The target is the ribonuclease P protein component of an Oscillospiraceae bacterium: MKNTVSIKENREFSYLYRRGKFISSDCLIIYFRANRFNKNRLGITVSKKVGKAVIRNRVRRRIKESYREVESMLPLSYDFVIVARSSASLADYKKILSALKYLFKKAGLLSYEKNTDRDN

The starting binder is a 125-residue nanobody: QVQLVESGGGSVQAGGSLRLSCAASGQTLSDHVMGWFRQAPGKEREGVAALIDIVDYTYYADSVKGRFTVSLDNAKNTVYLQMNSLKPEDTALYYCAALGLTSGSVFPEKYFAYWGQGTQVTVSA

Predicted structure:
């Protein structure tokens, strides 16, 4: 990831749950809030309710890869936590990516037009 | 569509305990934001506690922290508020509420789409 660093500490996740806004779909939830850094920060939560460790790690990997694909379309200076819901265990990569794009668009954070004006 | 029904209110002397229940029908509560609110006579409704079970998150207002505990029984689709060391200022009508599945933030009550009818708690000195 070029513009995003990981959120590692539990207190930072908790702060976003308490103070952030959220938007949900059938398989994912995003929590988000503006930050004061020149980078985005990303946490991924896959609870034990999603499945056993192999399933949770697969879901986490698909979410991280989907985020990498959309990262260039996001503004800087945001904290994100992406939460997998139970149905994420049954979702393929296309479903996860589609859901993540939808959530960022609904949050008003996705620039849909990567056009010639914005290559620079 | 979620329907919420509170129970477990009543009268108790200061220092006592009560457990409120909020049974839900329609949808499972585990990845909703569940909240408990209260309203004393002549005052604005205030947030008391919140639970987001899917991320193991609980939140408490400063006035109740350490005395109240929120929990969820997924099998019964019921959220509980255990209230210990009750004080006369805890006297209020207590509401269970749920955020919709689409968007929101914790504690602005305007984002809670589903509300119970309320259960009265009265704490005498």
């Amino acid at each position: 990831m070029k513009n995003t660093v990981s959120i590692k500490e539990n207190r930072e996740f908790s702060y976003l749950y308490r103070r952030g806004k959220f938007i949900s779909s059938d398989c994912l939830i995003i929590y988000f809030r503006a930050n004061r850094f020149n980078k985005n920060r990303l946490g991924i939560t896959v609870s034990k309710k999603v499945g056993k460790a192999v399933i949770r790690n697969r879901v986490r990997r698909r979410i991280k890869e989907s985020y990498r694909e959309v990262e260039s379309m996001l503004p800087l200076s945001y904290d994100f936590v992406i939460v997998a819901r139970s149905s994420a265990s049954l979702a393929d990569y296309k479903k996860i990516l589609s859901a993540l794009k939808y959530l960022f668009k609904k949050a008003g954070l996705l620039s849909y037009e990567k056009n010639t004006d914005r290559d620079n | 569509q979620v329907q919420l029904v509170e129970s477990g209110g009543g009268s108790v002397q200061a220092g006592g305990s009560l457990r409120l229940s909020c049974a839900a029908s329609g949808q499972t509560l585990s990845d909703h934001v569940m909240g408990w609110f209260r309203q004393a006579p002549g005052k604005e409704r205030e947030g008391v506690a919140a639970l987001i079970d899917i991320v193991d998150y609980t939140y408490y207002a400063d006035s109740v922290k350490g005395r109240f505990t929120v929990s969820l029984d997924n099998a019964k689709n019921t959220v509980y508020l255990q209230m210990n060391s009750l004080k006369p200022e805890d006297t209020a009508l207590y509401y269970c509420a749920a955020l919709g599945l689409t968007s929101g933030s914790v504690f602005p009550e305007k984002y809670f789409a589903y509300w119970g009818q309320g259960t009265q708690v009265t704490v005498s000195a």

Residues are numbered sequentially along each chain, not by an antibody scheme. The target's site combines a strand running from Lys21 to Ser24, a sheet surface including Ile29, Thr45 and Val83, and a helix bearing Ser14, Tyr17 and Arg18. Initially, the binder's CDR3 lies along the strand, CDR2 covers the sheet and helix, and its Asp31 and Asp53 form salt bridges with target Arg85 and Lys49, respectively.

All structures and binding outcomes here are computational estimates, and none has been measured. Each candidate is compared with the template, meaning the best design so far.

## Candidate 1: Y57P/G100A

The Y57P/G100A variant's predicted grip is looser than before. Binder Tyr57 normally rests against target Ser14, Tyr17 and Arg18, while Gly100 grazes target Phe22. The variant cannot be placed reliably. Losing the aromatic cover over the helix is a plausible cause, but either mutation could be responsible.

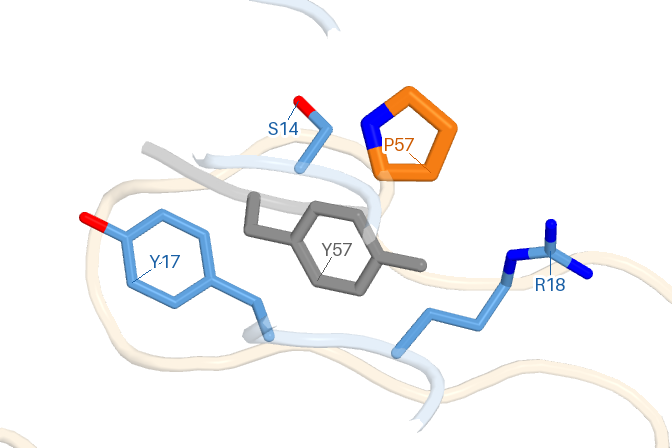
Y57P overlaid on the template's pose, with the old side chain gray, the new one orange, and target Ser14, Tyr17 and Arg18 blue. Each close-up shows one of several predicted models, with close polar atoms joined by dashes; the text counts only contacts that most of the models share.

## Candidate 2: M34I/G104L

Computationally, the binder carrying M34I/G104L binds less favorably than the template. Met34 in CDR1 has no steady target contact, whereas Gly104 in CDR3 forms a backbone-to-backbone hydrogen bond with target Phe22. No dependable pose emerges. Leucine may disturb that pairing, although this candidate cannot separate the mutations.

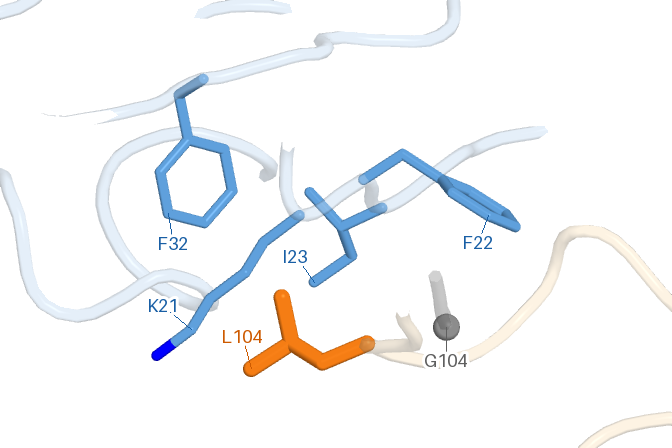
G104L beside target Lys21, Phe22, Ile23 and Phe32.

## Candidate 3: I54K/Y57F

The I54K/Y57F form is predicted to grip less tightly. In the template, Ile54 lies against target Val83 and Arg85, and Tyr57 against the helix. The new contacts are uncertain. Lysine would bring positive charge to a partly hydrophobic spot beside an arginine, which makes it the likelier culprit.

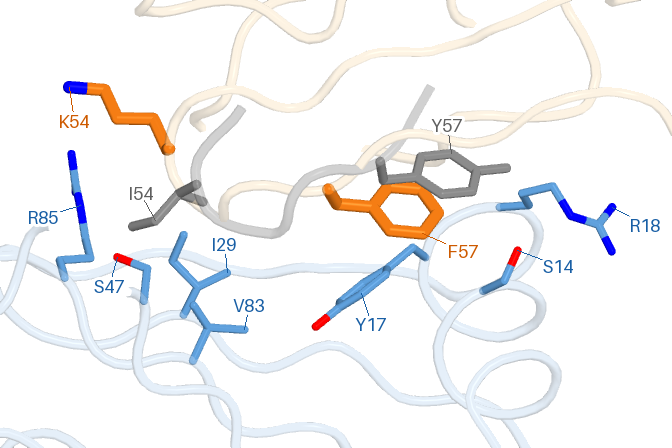
I54K/Y57F with target Ser14, Tyr17, Arg18, Ile29, Ser47, Val83 and Arg85.

## Candidate 4: G104I

With G104I in place, the binder is expected to underperform the template. Where Gly104 paired with the backbone of target Phe22, there is now no convincing pose. This substitution alone does harm, perhaps because a bulky, branched residue cannot adopt glycine's conformation.

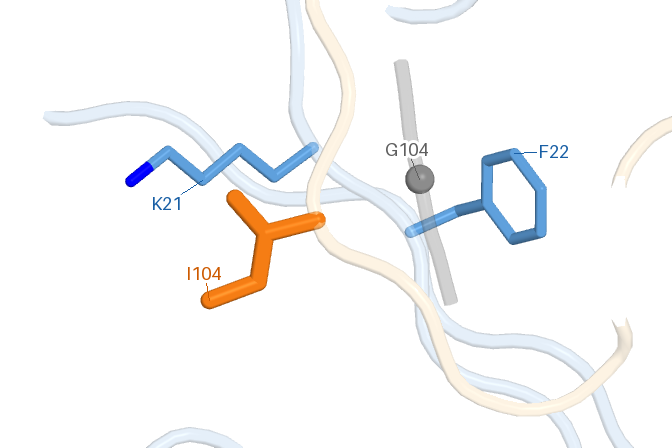
G104I overlaid on the template's pose, near target Lys21 and Phe22.

## Candidate 5: G104N

The G104N variant's modelled grip is looser than the template's. Again, the pairing with target Phe22 gives way to an uncertain placement. Since polar asparagine also hurts, binder position 104 probably depends on glycine's size or backbone freedom.

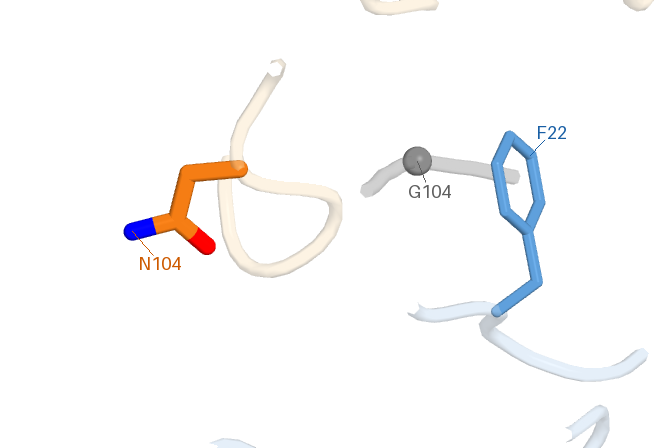
G104N overlaid on the template's pose, near target Phe22.

## Candidate 6: V106S/P108D

Computationally, V106S/P108D compares favorably with the template. Val106 in CDR3 only brushes target Tyr17 and Arg18, but serine hydrogen-bonds to the Tyr17 backbone. Binder Tyr59 also gains a hydrogen bond to target Arg18, and Asp31 settles against target Arg85.

A small hydroxyl side chain seems suited to this stretch of target backbone. Binder position 108 has no steady contact before or after, though it could influence loop shape, so neither mutation gets sole credit. Both carry forward.

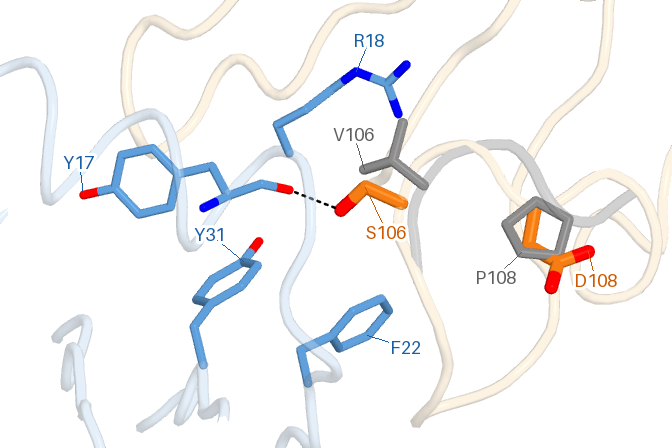
V106S/P108D with target Tyr17, Arg18, Phe22 and Tyr31.

## Candidate 7: D31Y/V55D

The D31Y/V55D form is predicted to hold the target less tightly. Tyrosine at binder position 31 gives up the salt bridge to target Arg85 and finds no steady partner. Position 55 leaves target Tyr17, Thr45 and Val83, with the aspartate instead hydrogen-bonding to Ser47 and the Lys48 backbone.

Binder His32 gains contacts with target Phe22 and Tyr31, but Tyr57 loses its packing against target Arg18 and Tyr59 its hydrogen bond there. The new interactions apparently cannot repay these losses.

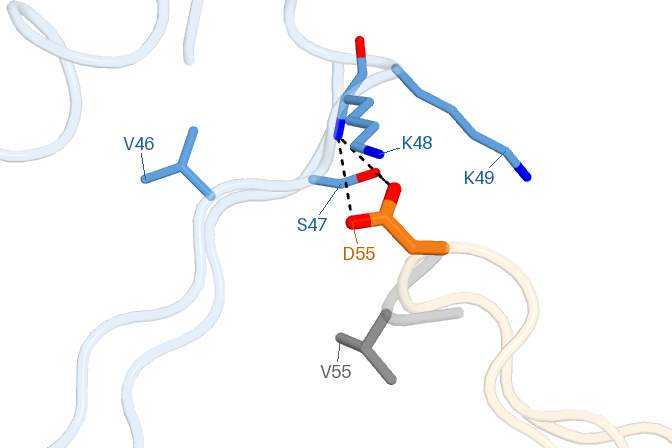
V55D near target Val46, Ser47, Lys48 and Lys49, with the old binder overlaid on the new pose.

## Candidate 8: S105G

With S105G in place, the binder is predicted to outperform the template by a wide margin. Ser105 in CDR3 only skims target Gly20, Lys21 and Phe22. Gly105 takes over the backbone pairing with Phe22 first made by Gly104. Binder Val33 and Leu101 also close against Phe22, and Ser106 meets target Lys21.

Removing the side chain probably lets the loop fit the strand more closely. The gain comes despite losing the salt bridge from Asp31 to target Arg85 and the contact of Tyr57 with target Arg18. S105G joins the template.

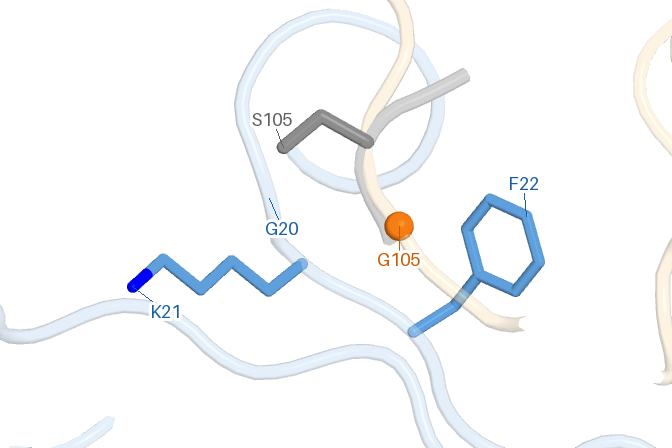
S105G beside target Gly20, Lys21 and Phe22.

## Candidate 9: Y57F

The Y57F variant's predicted grip is about the same as before. Phenylalanine keeps tyrosine's contacts with target Ser14 and Tyr17 and adds Arg18, suggesting that the ring matters more than the hydroxyl. The template retains Tyr57.

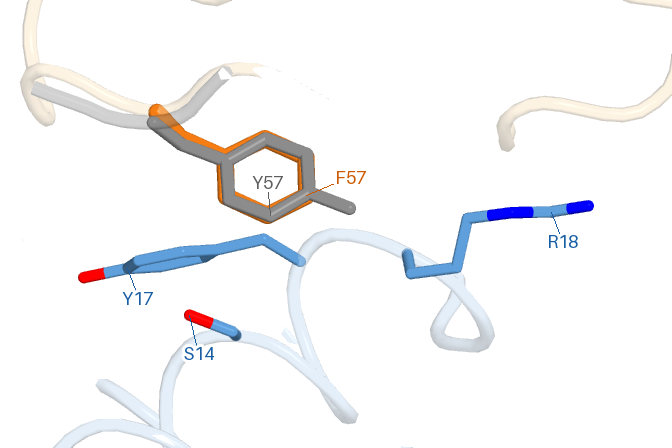
Y57F with target Ser14, Tyr17 and Arg18.

## Candidate 10: D31W/I54W

Computationally, D31W/I54W binds far less favorably than the template. Binder Asp31 is by now only glancing off target Arg85, and its replacement makes no steady contact. Ile54 sits against target Ile29, Val83 and Arg85. Trp54 keeps only Ile29, reaching instead to target Phe22 and hydrogen-bonding to target Tyr31.

Binder Leu101 loses its Phe22 contact, and the backbone pairing slips from Gly105 back to Gly104. The large ring at 54 may crowd CDR3, though its effect is not isolated.

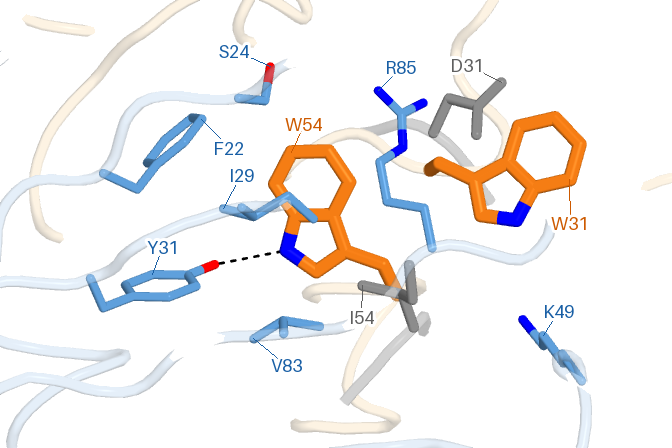
D31W/I54W with target Phe22, Ser24, Ile29, Tyr31, Lys49, Val83 and Arg85.

## Candidate 11: V55P

The V55P form is expected to grip much less tightly. Proline touches target Tyr17 and Val83 just as valine does, but neighboring Ile54 shifts from target Val83 and Arg85 toward Lys49. Proline's constrained backbone probably reshapes CDR2, and a restored salt bridge from binder Asp31 does not compensate.

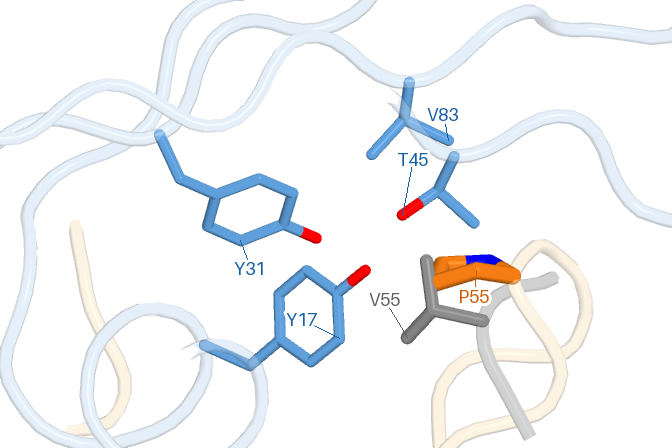
V55P with target Tyr17, Tyr31, Thr45 and Val83.

## Candidate 12: G104L

With G104L in place, the modelled binder falls far short of the template. Gly104 now only grazes target Phe22 and Ile23, while leucine lies against target Lys21 and Phe32. Other contacts appear too, including a salt bridge from binder Asp31 to target Arg85. These gains do not explain the result, but backbone strain would fit the earlier substitutions here.

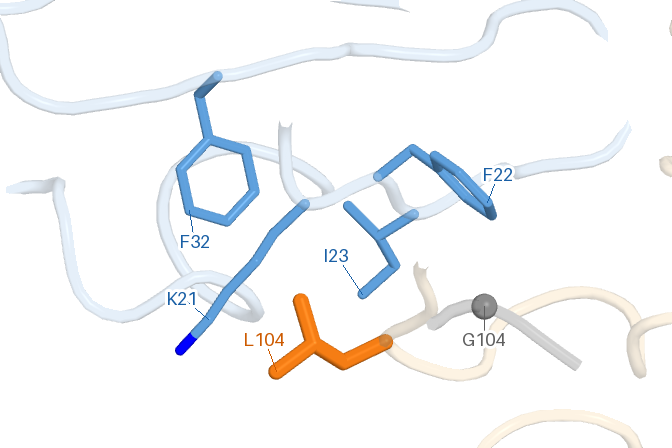
G104L with target Lys21, Phe22, Ile23 and Phe32.

## Candidate 13: L101Y

The L101Y variant's predicted grip is far looser than before. Leu101 in CDR3 nestles against target Phe22 and Ile29 while its backbone hydrogen-bonds to target Ser24. With tyrosine, no trustworthy pose is found. A longer, rigid side chain with a polar tip may not fit this hydrophobic space.

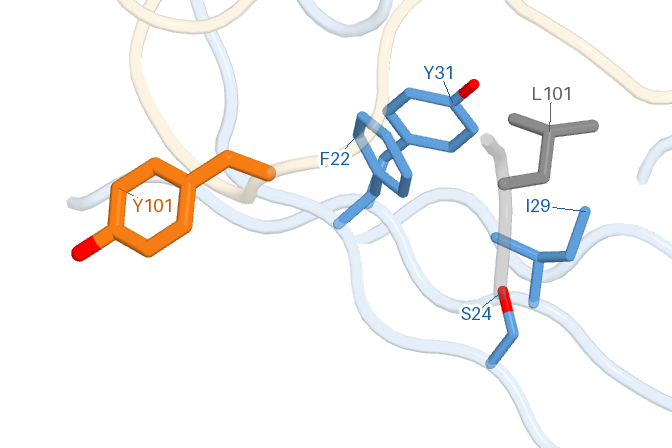
L101Y overlaid on the template's pose, with target Phe22, Ser24, Ile29 and Tyr31.

## Candidate 14: T102S

Computationally, the binder carrying T102S binds more favorably than the template. Both residues make only glancing contact with target Ser24 and Arg85, so the local contacts offer no explanation. Elsewhere, binder Ile54 gains target Ser47 and Tyr57 regains target Arg18, while Asp53 loses its salt bridge to target Lys49. Dropping threonine's methyl group may let CDR3 relax. T102S is kept.

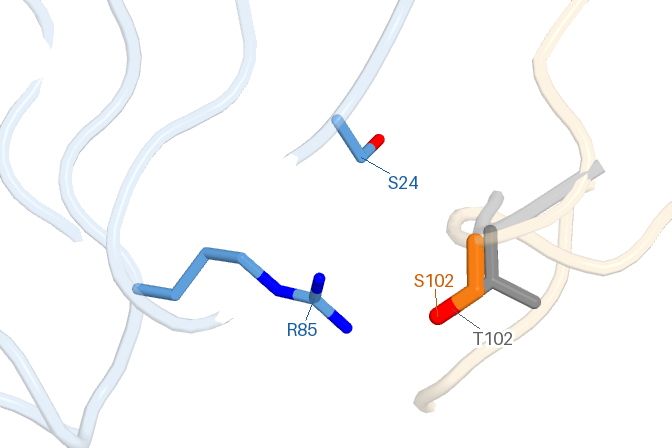
T102S with target Ser24 and Arg85.

## Candidate 15: G104L

The G104L form of the updated template is predicted to grip far less tightly. Leucine again trades glycine's light touch on target Phe22 and Ile23 for packing against Lys21 and Phe32. The salt bridges from binder Asp31 and Asp53 return, but Leu101 loses target Ile29, and Ser30 loses a hydrogen bond to target Lys49. Loop distortion remains a reasonable inference.

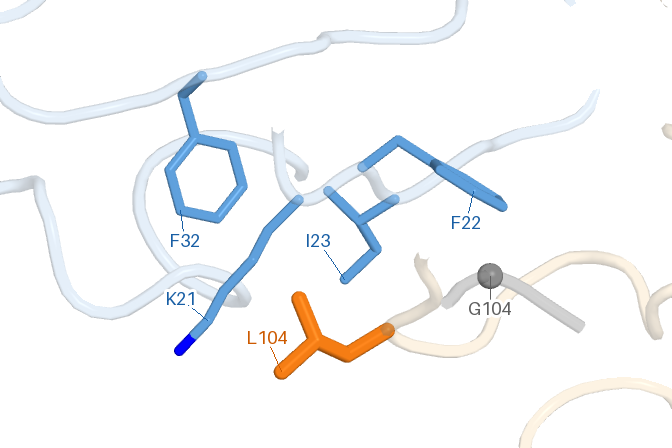
G104L near target Lys21, Phe22, Ile23 and Phe32.

## What this target wants

The best design carries T102S/S105G/V106S/P108D and is predicted to bind far better than the starting nanobody: QVQLVESGGGSVQAGGSLRLSCAASGQTLSDHVMGWFRQAPGKEREGVAALIDIVDYTYYADSVKGRFTVSLDNAKNTVYLQMNSLKPEDTALYYCAALGLSSGGSFDEKYFAYWGQGTQVTVSA

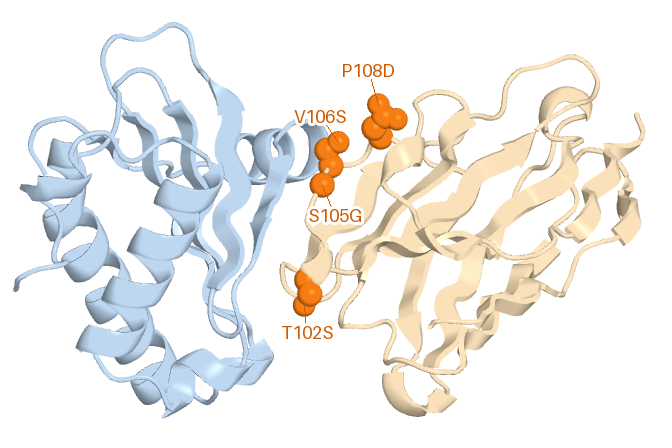
The final complex, with the target pale blue, the binder pale orange and the mutated side chains as orange spheres.

The predictions favor a CDR3 that pairs its backbone with the target strand at Phe22. That means glycine at binder positions 104 and 105, serine at 102, and leucine at 101 against target Phe22 and Ile29. Binder Val33 and Leu99 complete the packing around Phe22. Ser106 and Asp108 are supported only as a pair.

In CDR2, they favor medium-sized aliphatic residues, Ile54 and Val55, over the patch around target Val83. An aromatic ring at 57, either tyrosine or phenylalanine, covers the helix, while Tyr59 hydrogen-bonds to target Arg18.

The models argue against replacing binder Gly104, or putting tyrosine at 101 or proline at 55. Charge at 54 or 55 and tryptophan at 54 also look unfavorable, though only double mutants test them. Avoid trading the central fit for salt bridges: the best design has neither original bridge, and several much poorer candidates regain one or both.